A phenylalanine projects from a strand of the target, a HicB-like antitoxin domain protein from Campylobacterota, into the site considered here. Beside it lie serines that offer hydrogen bonds, a helix with a hydrophobic face, and a rim of acidic residues.

Target sequence: MEYIAFIHKEANSYVAVVPDLDYTSSFGNTFTEAVHNIVEACELYAEDEEILPIARSLEVLTKDEDLETNATPQLINIKIEKNVRINVMLPAGLLREVNTKAEETYHGNRSAYIQDLMQRDIAMQI

The starting design is an 81-residue minibinder. Its helix 3 lies mainly against the target's helix, helix 4 crosses the strands, and helix 1 meets one edge of the site.

Starting sequence: MSLEERVEELRRRVFENGGKADPEMVQEYYRLADELQSKSKPYKVMLKQVAKIEDPEERLNAAVIEFVFQAKYILAAQRKQ

All structures, and every gain, loss or neutral effect described, are computational estimates rather than measurements. Each step makes one substitution in the working design, the best binder so far, and is compared with it.

## Step 1: K41Y

Binder K41, on helix 3, forms a salt bridge with target E49, hydrogen-bonds to the backbone of target Y45, and rests against both residues. With tyrosine in its place, predicted binding is reduced. The ring touches both and hydrogen-bonds to E49, but the charge pairing and backbone bond are gone, which probably accounts for the loss. Lysine stays.

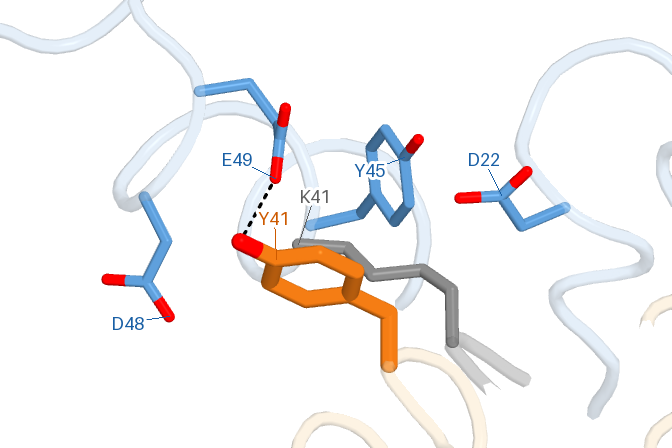
K41Y, with the old side chain in gray, the new one in orange, and target D22, Y45, D48 and E49 in blue. Throughout, dashed lines are the polar contacts of just the one model drawn; the description keeps to bonds found in a majority of the models.

## Step 2: A51F

Phenylalanine replaces binder A51, a helix 3 residue with no consistent target contact. Predicted binding is essentially unchanged. Although binder P42 picks up target Y23 and binder K48 pairs with target E47, the ring finds no lasting partner, so its bulk seems to add little. Alanine is retained.

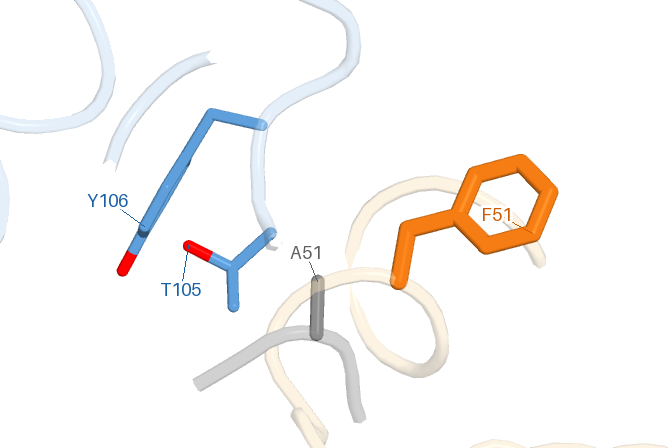
A51F, shown with target T105 and Y106.

## Step 3: K41F

Binder K41, the partner of target Y45 and E49, now becomes phenylalanine. The predicted loss is large, and lysine remains. The ring touches target Y45 and D48 without any polar bond, and binder P42 loses target D22. Phenylalanine lacks both lysine's charge and tyrosine's hydroxyl, which may explain why it suits this acidic rim least.

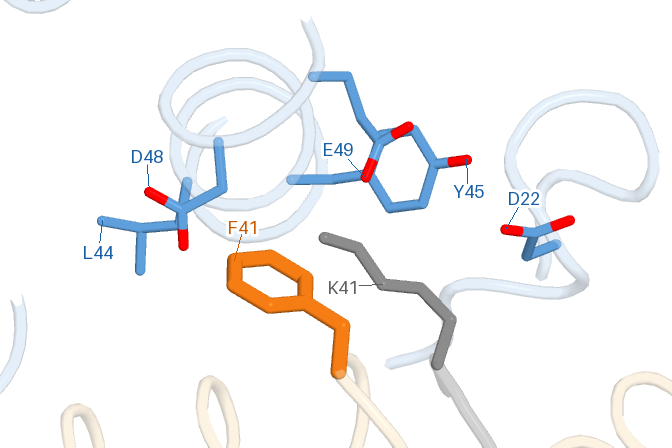
K41F beside target D22, L44, Y45, D48 and E49.

## Step 4: A76Y

On helix 4, binder A76 touches target D66. Substituting tyrosine leaves predicted binding about the same. The larger side chain meets the same aspartate, while binder R79 loses its salt bridge to it, suggesting an exchange with no net benefit. The substitution is not kept.

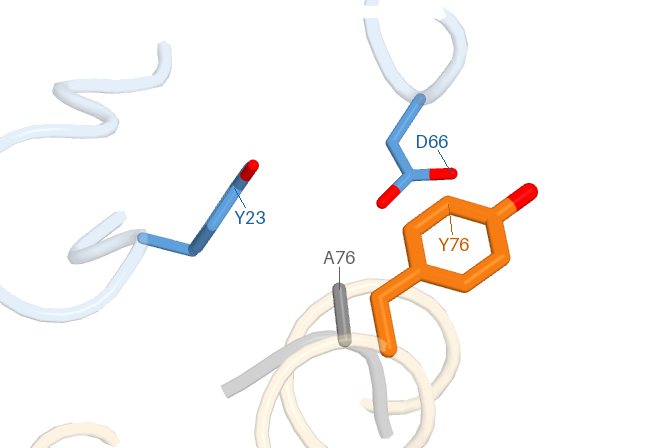
A76Y with target Y23 and D66.

## Step 5: K72R

Arginine replaces binder K72, which forms a salt bridge from helix 4 to target E68. Predicted binding is improved, and K72R enters the working design.

The bridge persists, and contacts shift along the helix. Binder Q70 bonds to the backbone of target Y23, while binder F15 and A62 reach target E10 and F27, respectively. Binder F69, Y73 and A76 lose their respective contacts with target F27, S25 and D66. Arginine's longer, broader charged group may let the helix settle more favorably.

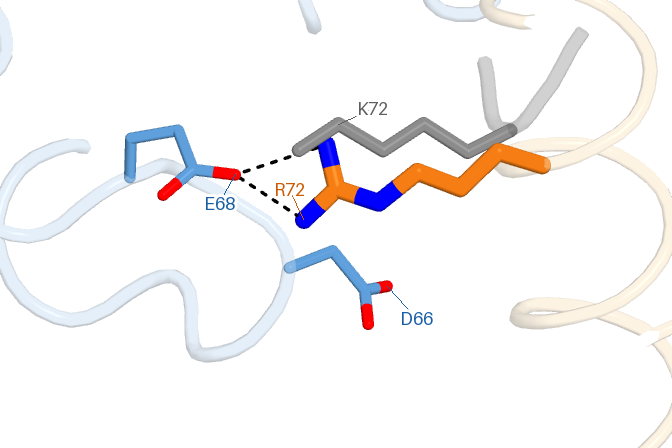
K72R with target D66 and E68.

## Step 6: A62Y

Binder A62, on helix 4, now touches target F27. When it becomes tyrosine, the modelled interface improves, and the substitution is carried forward. The ring lies against F27 while the hydroxyl bonds to target S26, a likely match for adjacent aromatic and polar groups. Nearby, binder F69 regains F27, and binder E66 moves its hydrogen bonding to target S25.

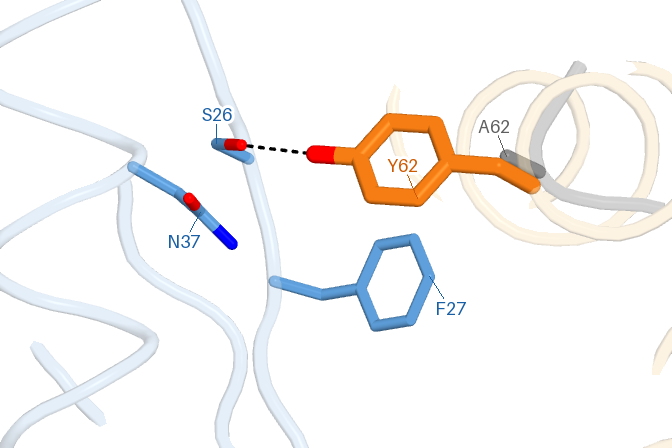
A62Y beside target S26, F27 and N37.

## Step 7: Y73M

Binder Y73, on helix 4, spans target V17, Y23 and S25. With methionine here, the design is expected to be a much weaker binder. Only the Y23 contact survives, suggesting that a slender, flexible chain cannot cover the strands as the broad ring does. Tyrosine stays.

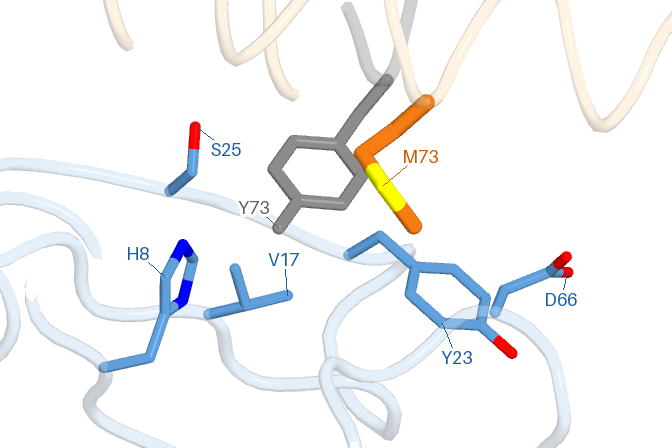
Y73M with target H8, V17, Y23, S25 and D66.

## Step 8: I65R

Arginine replaces binder I65, another helix 4 neighbor of target F27. The modelled interface deteriorates sharply, so isoleucine is retained. Arginine still touches F27 and adds a hydrogen bond to target S13, but binder Q49 loses its bond to target S26. The new bond probably cannot repay the cost of placing a charge in a hydrophobic contact.

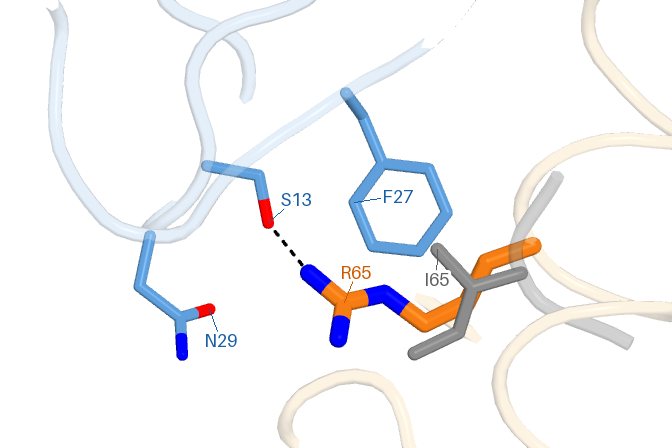
I65R near target S13, F27 and N29.

## Step 9: K48M

In the working design, binder K48 on helix 3 forms a salt bridge with target D48. Changing it to methionine has little effect on predicted binding. Methionine leans on target L44 instead, so hydrophobic contact may roughly offset the lost charge pair. The working design keeps lysine.

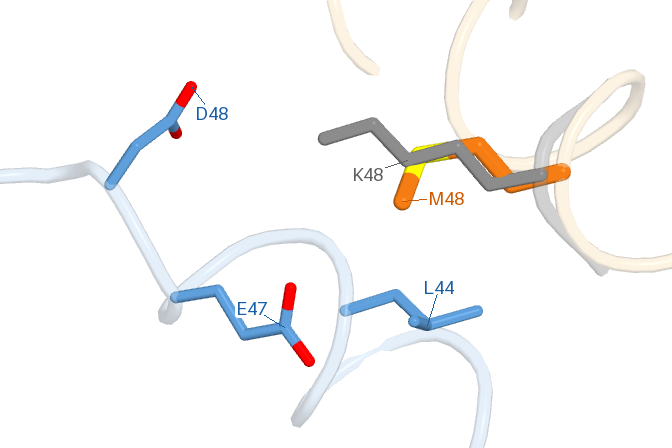
K48M with target L44, E47 and D48.

## Step 10: Y62W

Tryptophan replaces binder Y62, which touches target F27 and bonds to target S26. Predicted binding is much weaker. The indole keeps the F27 contact but not the hydrogen bond; binder F69 also loses F27, and binder E66 its bond to target S25. The bulkier ring may disturb its neighbors in a way that alanine and tyrosine do not. Y62 remains.

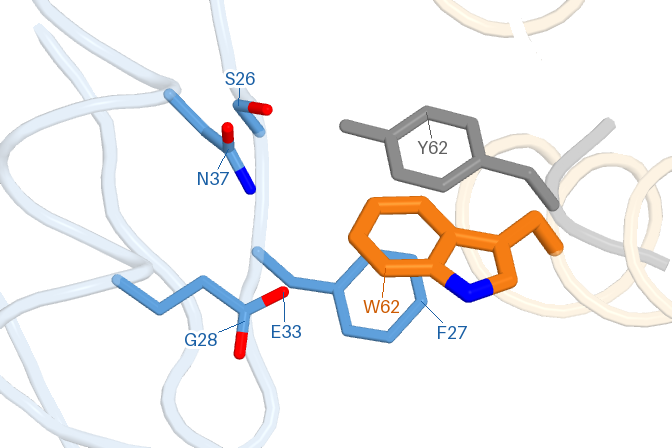
Y62W among target S26, F27, G28, E33 and N37.

## Step 11: Y73H

Binder Y73, lying across target V17, Y23 and S25, next becomes histidine. The result is a predicted loss, and tyrosine again stays. Like methionine, histidine reaches only Y23. Its flat ring may mimic tyrosine somewhat better, but neither replacement appears broad enough to cover the patch.

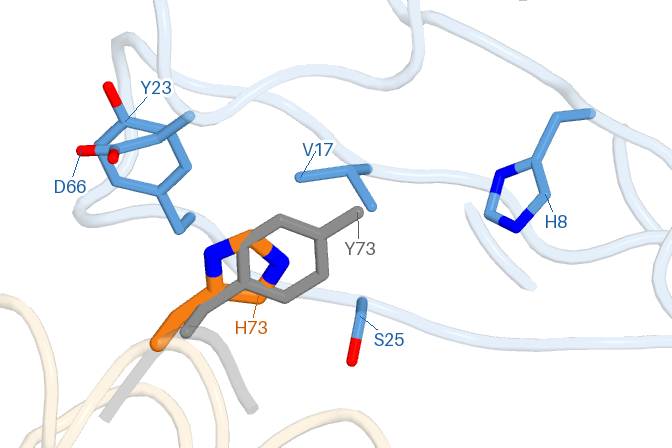
Y73H with target H8, V17, Y23, S25 and D66.

## Step 12: F69V

Valine replaces binder F69, which reaches from helix 4 to target E10, V15 and F27. Predicted binding is stronger, and F69V joins the working design.

Valine touches only V15. Elsewhere, binder R11 and F15 settle against target E10 and binder P42 against target Y45, while other contacts lapse, including a salt bridge from binder R72 to target E10. A smaller side chain may let the surrounding surfaces fit better, though the contacts alone do not explain the gain.

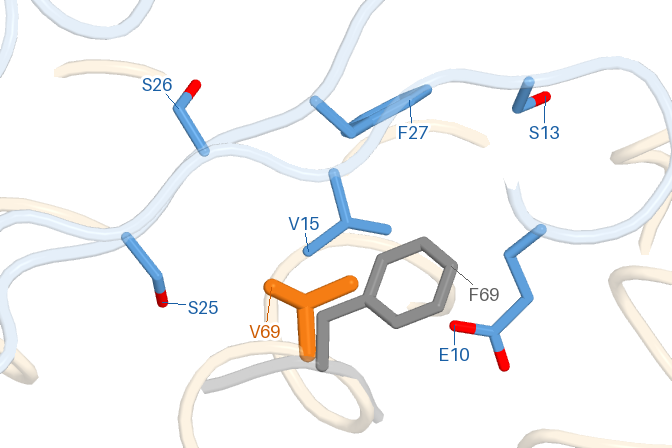
F69V with target E10, S13, V15, S25, S26 and F27.

## Step 13: V45Y

Binder V45, on helix 3, nestles among A41, L44 and Y45 of the target's helix. Tyrosine here brings a large predicted loss and is discarded. It keeps target Y45 but leaves A41 and L44, touching target D48 and bonding to target E49. Binder K41 loses its backbone bond, and binder Q49 its bonds to target S26 and E40. The ring is probably too large for valine's niche.

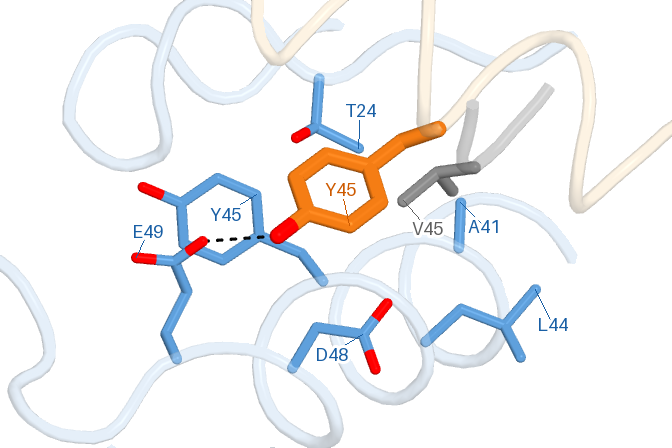
Binder substitution V45Y with target T24, A41, L44, Y45, D48 and E49.

## Step 14: E66K

Binder E66, on helix 4, bonds to target S26 and touches target F27. Reversing its charge with lysine leaves predicted binding effectively unchanged. Lysine preserves both contacts and bonds to the backbone of target S25, while binder Q49 loses S26. Reach and hydrogen bonding seem to matter more here than the sign of the charge. Glutamate is retained.

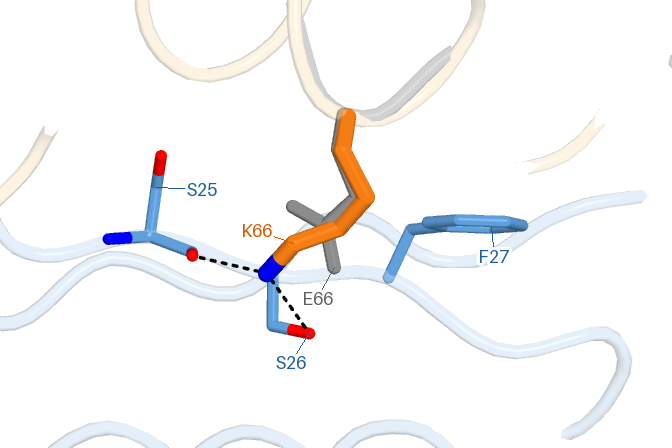
E66K, with the old binder laid onto the new pose, beside target S25, S26 and F27.

## Step 15: F15K

Lysine replaces binder F15, which rests against target E10 and S13 from helix 1. Predicted binding is reduced, so phenylalanine stays. Lysine touches target A11 instead and forms no salt bridge with E10. A flat ring apparently serves this edge better than an extra positive charge.

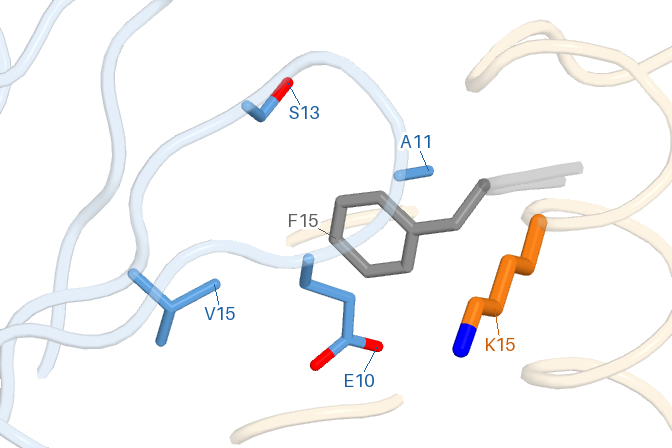
F15K near target E10, A11, S13 and V15.

## Step 16: P42K

Binder P42, early in helix 3, fits against target D22, T24 and Y45. Substituting lysine makes predicted binding far weaker, and proline is kept. Lysine contacts only D22, and binder Q49 loses its bonds to target E40 and the backbone of target N37. Compact, rigid proline probably helps seat this helix.

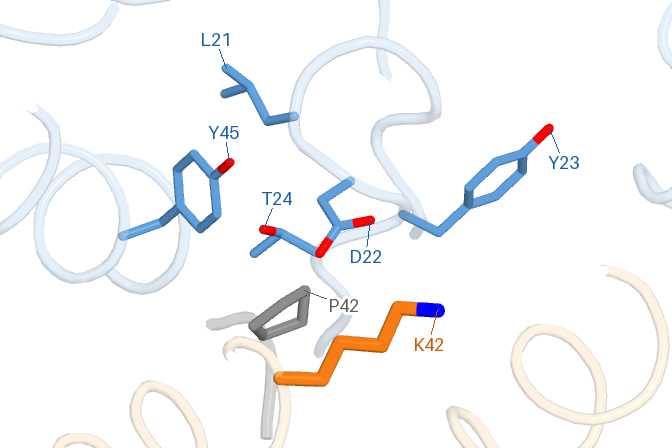
P42K with target L21, D22, Y23, T24 and Y45.

## The resulting design

The best design carries K72R, A62Y and F69V. It is expected to be a much stronger binder than the starting design, and its interface is predicted with confidence.

Final sequence: MSLEERVEELRRRVFENGGKADPEMVQEYYRLADELQSKSKPYKVMLKQVAKIEDPEERLNYAVIEFVVQARYILAAQRKQ

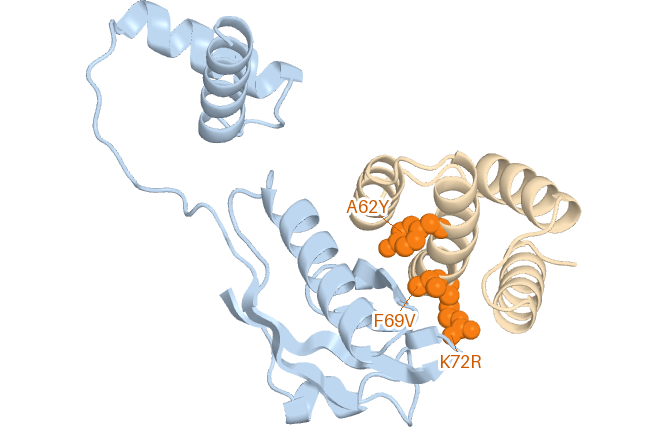
The final complex, with the target in pale blue, the binder in pale orange, and the side chains changed by A62Y, F69V and K72R as orange spheres.

Across the target's strands, the predictions favor hydrophobic side chains of well-matched size on binder helix 4: tyrosine at 62 and isoleucine at 65 against target F27, valine at 69 against target V15, and tyrosine at 73 over target V17, Y23 and S25. The bond from binder Y62 to target S26 is absent from the final model, so ring fit may matter more than the hydroxyl. Binder helix 1 is better served by phenylalanine than lysine at 15.

Along the target's helix, they favor compact binder residues, proline at 42 and valine at 45. Binder Q49 is never substituted, but several large predicted losses coincide with disruption of its hydrogen bonds. At the acidic rim, positive charges are preferred, with binder K41 facing target E49 and binder R72 facing target E68. Binder positions 48, 51, 66 and 76 tolerate the substitutions tried without benefiting.

The predictions argue against aromatic rings at binder position 41, oversized side chains at 42, 45 or 62, positive charge at 15 or 65, and smaller replacements for the tyrosine at 73.